# Side-chain replacements in a nanobody against a molybdopterin oxidoreductase

The target is a molybdopterin oxidoreductase from Eubacteriales, or possibly one domain of it.

Target sequence: MDTRKLVCTVCPNSCGITVELNEKAEAVRVLGNKCPRGEAFARQEITCPVRVITSTALLRCEDGREALLPVRSSEAFALSKHARAMELLRHVTVRSPVRMGDIIIRNLLDTGVDLIASCDS

Starting nanobody: QVQLVESGGGLVQPGGSLRLSCAASGRGFSDYDMNWVRQPPGKGLEWVSGINYNGFVLTYADSVEGRFTIIRDNDKKMVYLQMTSLKTEDTAVYYCARTPSLFGLAEYEGQGTQVTVSS

Modelled complex:
């Protein structure tokens, strides 16, 4: 039985979490201080419509100027997760150079979908 | 198993600067996104900043944005946190943590490094 010490970075109130893993590296037990939001939201339910997100992230150019970088999800994902994704983007800064298709956030909100740049900058 | 060792903490006055270092050992450092998290005295862990695997995507908590800069050097397997304009509320034990994605669960193993900001 392997034990790993984790911290949740999904919400502003990060929590220390200990996860016990089985042979397949699957979580057998999650032990932590009171962080029900991280645990509860790991379990996304409901048959919901899916949409591609399109938005912007802060771009920091080499000369120090700031701009907005168009971003989008690589595929459609649950519309119910779009508000949370937009909130996470507030914390994101991308440094130039950036090429269209570059991955900004891998496996966004545990969806298997990436957030990617929509254009070169 | 990846090993992360934090260093560079110390006692500093408000308005001062420090640079924290996180040395990683093990394979595949350049495959991870990395985070700094901190634990203020008597409080829970608080996310501070993150940087993606190639160093081009940076994230900052609102409380440190504009004051802290996260940097990584994949050749040396290092992550840094350059802290400026330090405030007493920045007092904490700082840990680095690895993650497969910037906004997921991040793993930390080190003892952390203590930063104390007081006059």
């Amino acid at each position: 039985m392997d034990t790993r010490k984790l911290v949740c970075t999904v919400c502003p109130n990060s929590c220390g979490i200990t996860v016990e893993l089985n042979e397949k590296a699957e979580a057998v037990r999650v032990l932590g201080n009171k962080c029900p939001r991280g645990e509860a939201f790991a379990r996304q339910e409901i048959t919901c419509p899916v949409r591609v997100i399109t938005s912007t992230a802060l771009l920091r150019c080499e000369d120090g100027r700031e701009a907005l970088l168009p971003v989008r999800s690589s595929e459609a994902f649950a519309l119910s997760k779009h508000a949370r994704a937009m909130e996470l983007l507030r914390h994101v800064t991308v440094r130039s150079p950036v090429r269209m298709g570059d991955i900004i956030i891998r496996n966004l909100l545990d969806t298997g979908v990436d957030l990617i740049a929509s254009c070169d900058s | 198993q990846v090993q992360l060792v934090e260093s560079g903490g110390g006692l500093v006055q408000p308005g001062g600067s420090l640079r924290l270092s996180c040395a990683a050992s093990g394979r595949g450092f350049s495959d991870y996104d990395m985070n700094w998290v901190r634990q203020p005295p008597g409080k829970g862990l608080e996310w501070v900043s993150g940087i993606n695997y190639n160093g081009f995507v940076l994230t900052y908590a609102d409380s440190v944005e504009g004051r802290f800069t996260i940097i990584r050097d994949n050749d040396k397997k290092m992550v840094y946190l350059q802290m400026t304009s330090l405030k007493t509320e920045d007092t904490a034990v700082y840990y680095c943590a690895r993650t497969p994605s910037l906004f997921g669960l991040a793993e930390y193993e080190g003892q952390g490094t203590q930063v104390t900001v007081s006059s």

The starting nanobody meets the target along a stretch of helix, strand and loop around residues 88–107, and also near its N-terminus. Numbering is sequential along each chain, with no antibody scheme.

Every structure and binding outcome here is computed rather than measured. Each step is compared with the parent sequence, the best design so far.

## Step 1: Asp31Tyr/Gly55Asp

Where does this variant land relative to the starting nanobody?

Prediction: Above it, so it becomes the parent sequence.

Binder Asp55 keeps glycine's backbone hydrogen bond to target Arg95 and adds a salt bridge, a plausible source of the gain. Binder Tyr31 retains the backbone bond to target Arg106, while binder Phe56 shifts its packing from target Arg95 to Val94 and Ile104.

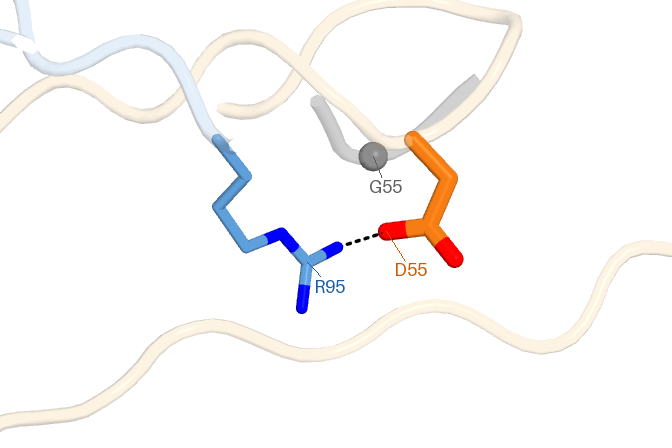
Gly55Asp beside target Arg95, with the old side chain gray, the new one orange and the target blue. Throughout, dashed lines are the polar contacts of just the one model drawn; the text counts only contacts that most of the models share.

## Step 2: Tyr31Glu/Leu58Trp

Will these replacements let the binder engage the target more strongly?

Prediction: No, far less strongly.

The variant cannot be placed reliably. In the parent sequence, Leu58 pairs its backbone with target Thr93 and rests against target Arg95. Tryptophan may crowd that strand, or Glu31 may disturb the binder's backbone bond to target Arg106.

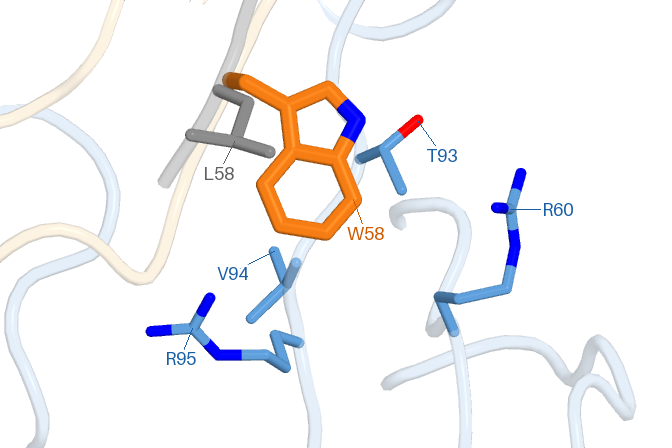
Leu58Trp with target Arg60, Thr93, Val94 and Arg95.

## Step 3: Phe103Ile/Tyr108Asp

Does this pair improve recognition of the target?

Prediction: No, recognition worsens.

Binder Ile103 still touches target Leu88 and His91 but lacks phenylalanine's reach to Val92 and Ile105. Binder Asp108 loses tyrosine's backbone pairing and packing along target residues 5–7, and binder Pro100 and Ser101 release target Arg106. Either replacement could be responsible.

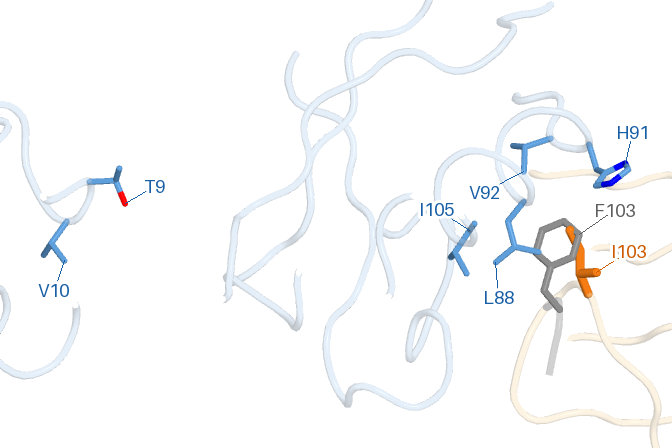
Phe103Ile with target Thr9, Val10, Leu88, His91, Val92 and Ile105.

## Step 4: Phe103Ile/Ala106Tyr

Is this a better binder, a worse one, or equivalent?

Prediction: A much worse binder.

No convincing complex emerges. Isoleucine again removes the binder's ring at 103, and a bulky tyrosine may not fit where binder Ala106 pairs its backbone with target Val7.

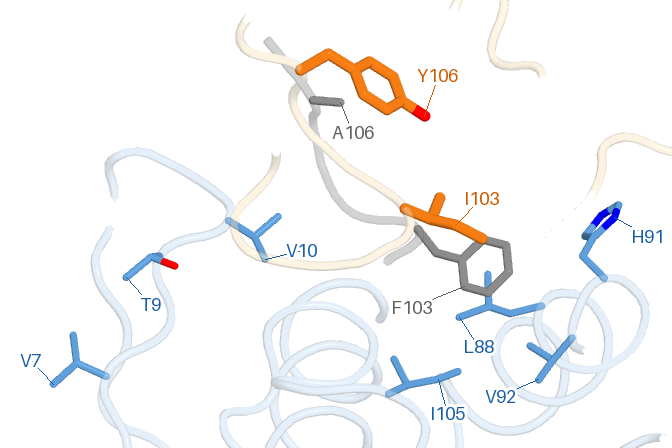
Phe103Ile/Ala106Tyr with target Val7, Thr9, Val10, Leu88, His91, Val92 and Ile105.

## Step 5: Pro100Asp/Leu105Val

Where does this variant rank against the parent sequence?

Prediction: Above it, and both replacements carry forward.

Binder Asp100 keeps the backbone bond to target Arg106, while Val105 gives up leucine's contact with target Cys8. Binder Ser101 switches from packing to hydrogen bonding with the backbones of target Arg106 and Asn107. Removing the rigid proline may let the binder's loop settle differently.

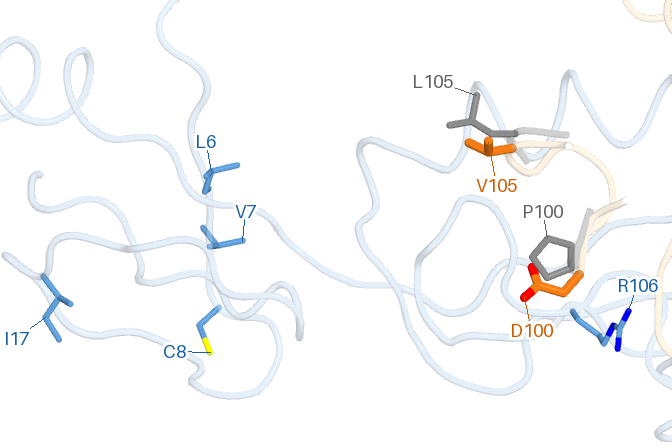
Pro100Asp/Leu105Val with target Leu6, Val7, Cys8, Ile17 and Arg106.

## Step 6: Leu58Asn/Phe103Trp

Will this pair strengthen the binder's hold?

Prediction: No, the hold is far weaker.

The binding geometry is uncertain. Polar asparagine may be a poor substitute for binder Leu58 against target Arg95, and tryptophan may be too large for binder Phe103's place among target Leu88, His91, Val92 and Ile105.

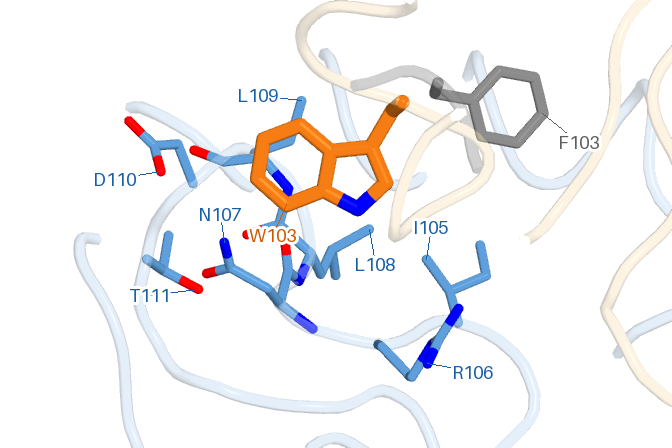
Phe103Trp, laid onto the earlier design's pose, with target residues Ile105 through Thr111.

## Step 7: Asp55Gly/Phe56Tyr

Do these replacements improve recognition?

Prediction: No, recognition declines.

Binder Gly55 cannot form the salt bridge to target Arg95. Binder Tyr56 keeps its backbone pairing but leaves target Val94, Val98, Asp102 and Ile104 to lie against Arg95. Phenylalanine also lies there beside Gly55 in the starting nanobody, so the new hydroxyl need not be the cause.

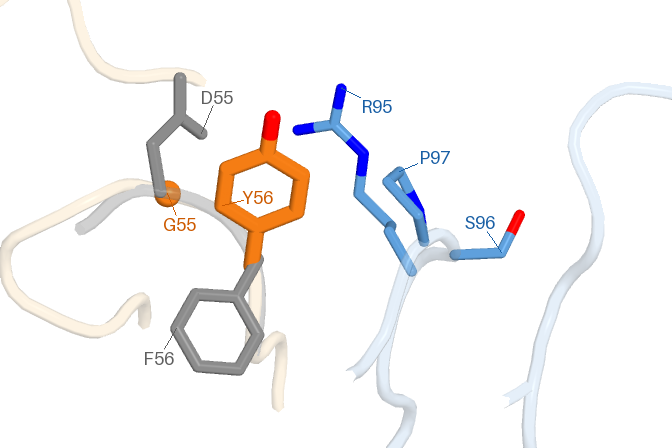
Asp55Gly/Phe56Tyr, with the old binder laid onto the new pose, beside target Arg95, Ser96 and Pro97.

## Step 8: Asp55Glu/Ser101Asn

Better binder, worse binder, or equivalent?

Prediction: A far worse binder.

Binder Glu55 keeps the negative charge yet loses the salt bridge to target Arg95, suggesting that length matters. Binder Asn101 touches target Arg106 and Asn107 without serine's hydrogen bonds to their backbones.

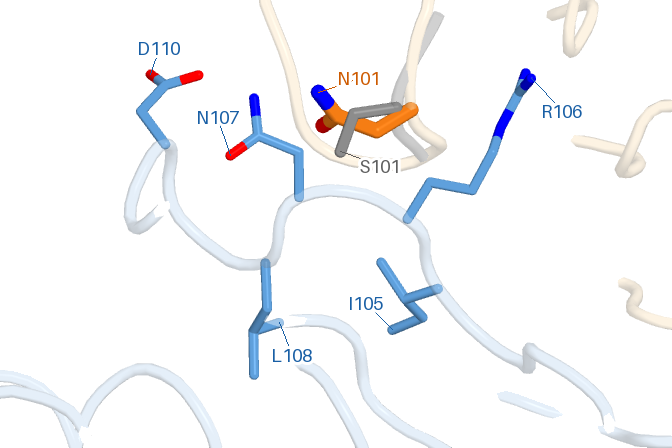
Ser101Asn with target Ile105, Arg106, Asn107, Leu108 and Asp110.

## Step 9: Leu58Tyr/Leu102Trp

Where does this pair land relative to the parent sequence?

Prediction: Far below it.

There is no dependable model of the complex. Binder Leu58 lies along the target strand, and Leu102 only grazes target Ile104 and Ile105. Large aromatic rings may overfill either space.

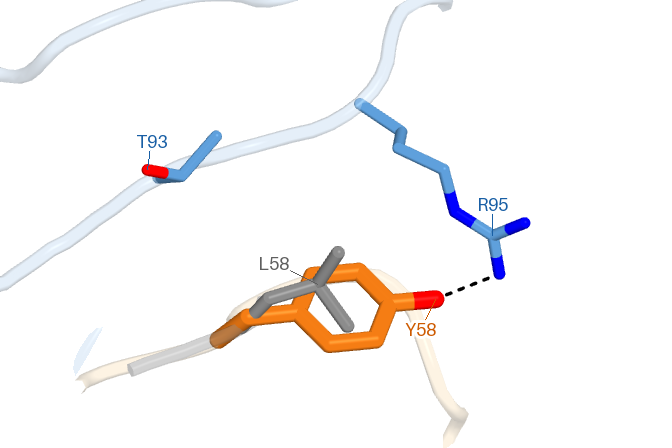
Leu58Tyr with target Thr93 and Arg95.

## Step 10: Tyr53Trp/Phe103Tyr

Will this variant engage the target more strongly?

Prediction: No, much less strongly.

Both positions stay aromatic, yet the nanobody finds no clear placement. A larger ring may disrupt binder Tyr53's fit against target Arg106, or a hydroxyl may be unwelcome in the largely nonpolar patch around binder Phe103.

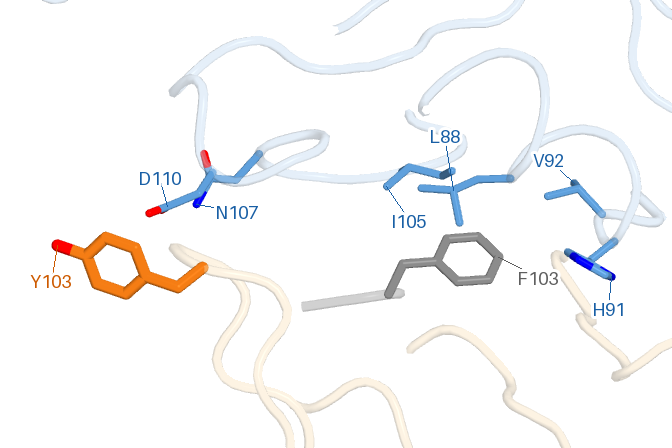
Phe103Tyr, laid onto the earlier design's pose, with target Leu88, His91, Val92, Ile105, Asn107 and Asp110.

## Step 11: Phe29Leu/Asp33Ile

Does this pair confer better recognition?

Prediction: No, recognition worsens sharply.

The modelled arrangement is unreliable, but isoleucine cannot replace binder Asp33's salt bridge to target Arg106. Binder Phe29 has no consistent target contact, though it may support its own loop.

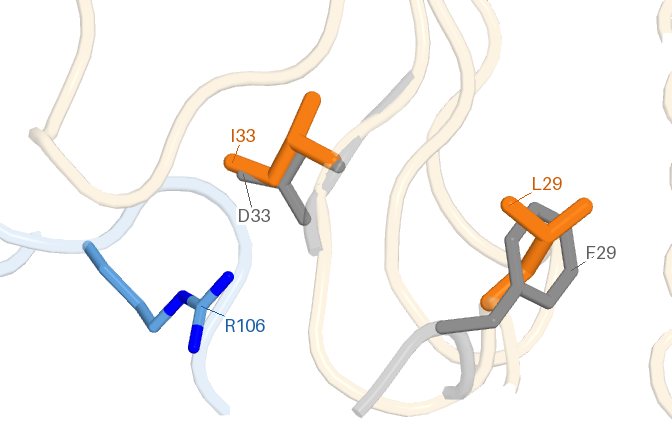
Phe29Leu/Asp33Ile, laid onto the earlier design's pose, with target Arg106.

## Step 12: Val57Ala/Leu102Ile

Is this binder better, worse, or equivalent?

Prediction: Far worse.

Its position on the target is unresolved. In the parent sequence, Val57 rests on target Ile104 and Leu102 brushes the same loop. Shortening one and moving the other's branch point may loosen that hydrophobic fit.

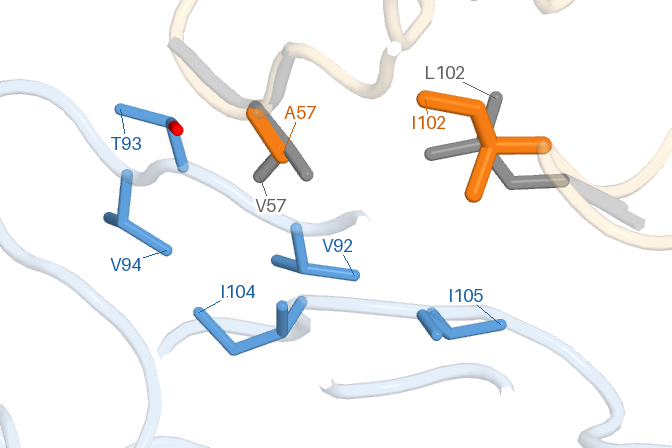
Val57Ala/Leu102Ile, laid onto the earlier design's pose, with target Val92, Thr93, Val94, Ile104 and Ile105.

## Step 13: Gly104Ala/Glu107Asp

Where does this variant stand against the parent sequence?

Prediction: Above it, making it the new parent sequence.

Both binder positions contact the target's N-terminal segment in the starting design, but neither has a steady contact just before or after this step. Binder Leu102 now settles against target Ile105. The contacts do not directly explain the gain, which may reflect loop shape.

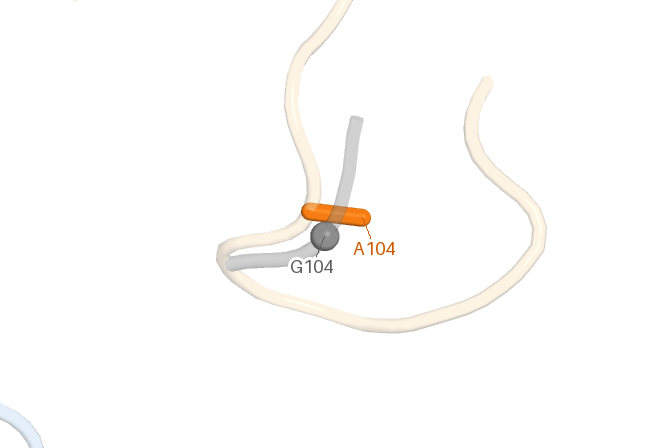
Gly104Ala, with no target residue close enough to draw.

## Step 14: Tyr53Phe/Leu58Thr

Will these replacements make engagement stronger?

Prediction: No, far weaker.

Binder Phe53 still lies against target Arg106. Binder Thr58 keeps the backbone pairing with target Thr93 but loses leucine's packing on Arg95, and binder Phe56 leaves target Ile104. Lost packing may explain the drop, although the missing tyrosine hydroxyl could also matter.

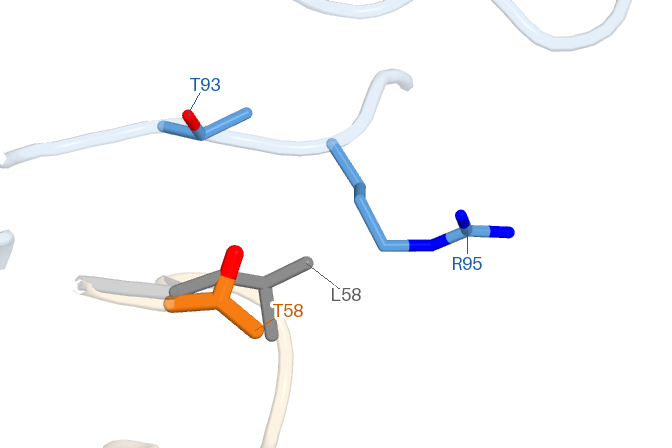
Leu58Thr with target Thr93 and Arg95.

## Step 15: Phe56Leu/Thr59Glu

Does this variant recognize the target better?

Prediction: No, recognition is much worse.

No trustworthy pose results. Leucine may cover target Val94, Val98 and Ile104 less well than binder Phe56. Glutamate adds length and charge where binder Thr59 fits against target His91 and Val92.

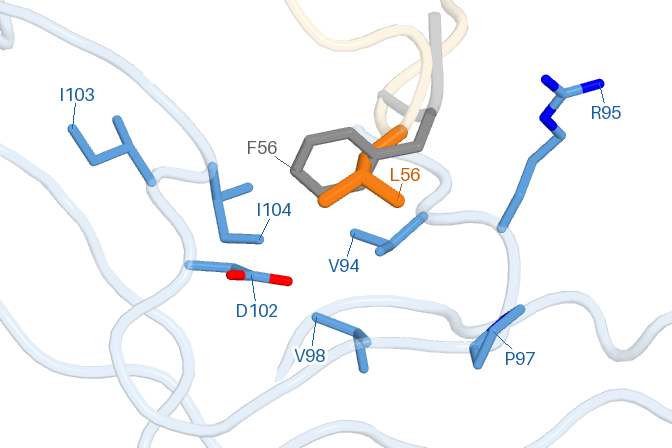
Phe56Leu with target Val94, Arg95, Pro97, Val98, Asp102, Ile103 and Ile104.

## Step 16: Asp55Glu/Ser101Trp

Does this pair make a better, worse, or equivalent binder?

Prediction: A far worse binder.

Binder Glu55 again loses the salt bridge, hardly reaching target Arg95. Binder Ser101, which now rests on target Arg106, gives way to a tryptophan touching target Leu88, Asn107, Leu108 and Leu109. Meanwhile, binder Phe56 loses target Val98 and Ile104, and binder Leu102 loses target Ile105. The new contacts apparently do not compensate.

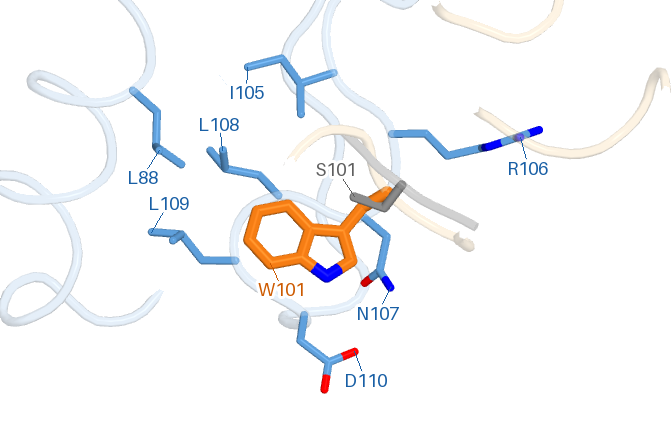
Ser101Trp with target Leu88 and Ile105 through Asp110.

## Step 17: Thr59Ser/Asp100Asn

Where does this variant land relative to the parent sequence?

Prediction: Far below it.

Binder Ser59 preserves the contacts with target His91 and Val92, but Asn100 loses the backbone bond to target Arg106. Binder Phe56 and Leu102 also lose target Ile104 and Ile105, respectively. Aspartate's charge may help position the loop near the arginine, though threonine's lost methyl could contribute.

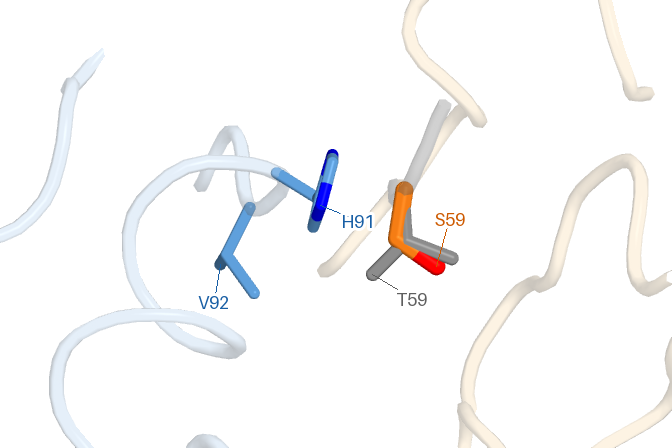
Thr59Ser with target His91 and Val92.

## The best design and what the target wants

The step 13 design ranks highest, far above the start, and has a confidently predicted interface. It carries Asp31Tyr/Gly55Asp/Pro100Asp/Gly104Ala/Leu105Val/Glu107Asp.

Final sequence: QVQLVESGGGLVQPGGSLRLSCAASGRGFSYYDMNWVRQPPGKGLEWVSGINYNDFVLTYADSVEGRFTIIRDNDKKMVYLQMTSLKTEDTAVYYCARTDSLFAVADYEGQGTQVTVSS

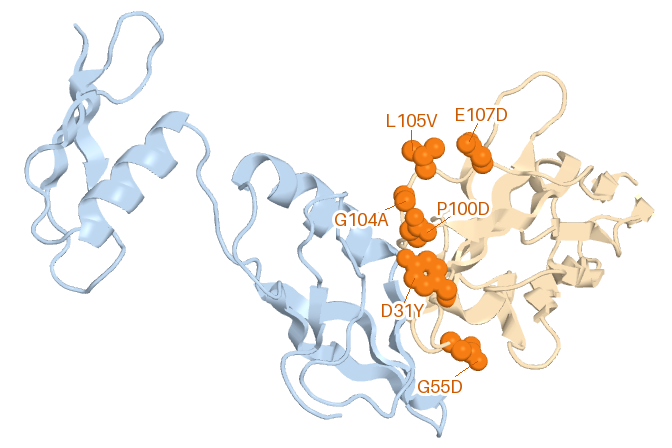
The final complex, with the target pale blue, the binder pale orange and side chains that differ from the start as orange spheres.

The predictions favor aspartates facing the target's arginines: binder Asp33, Asp55 and Asp62 pair with target Arg106, Arg95 and Arg90, respectively. Binder Tyr31, Tyr53, Asp100 and a small Ser101 also gather around target Arg106.

They also favor backbone pairing from binder residues 56, 58 and 60 to target Arg95, Thr93 and His91, supported by closely fitted packing. On the binder, that means phenylalanine at 56 and 103, aliphatic Val57, Leu58 and Leu102, and compact Thr59. The best design keeps no steady contact with the target's N-terminal segment.

Because replacements come in pairs, lessons about single positions remain inferences. Still, the predictions argue against removing the binder's acids at 33, 55 or 100, lengthening Asp55, enlarging Ser101, or exchanging Phe56, Leu58 or Phe103, where even similar side chains may fit poorly.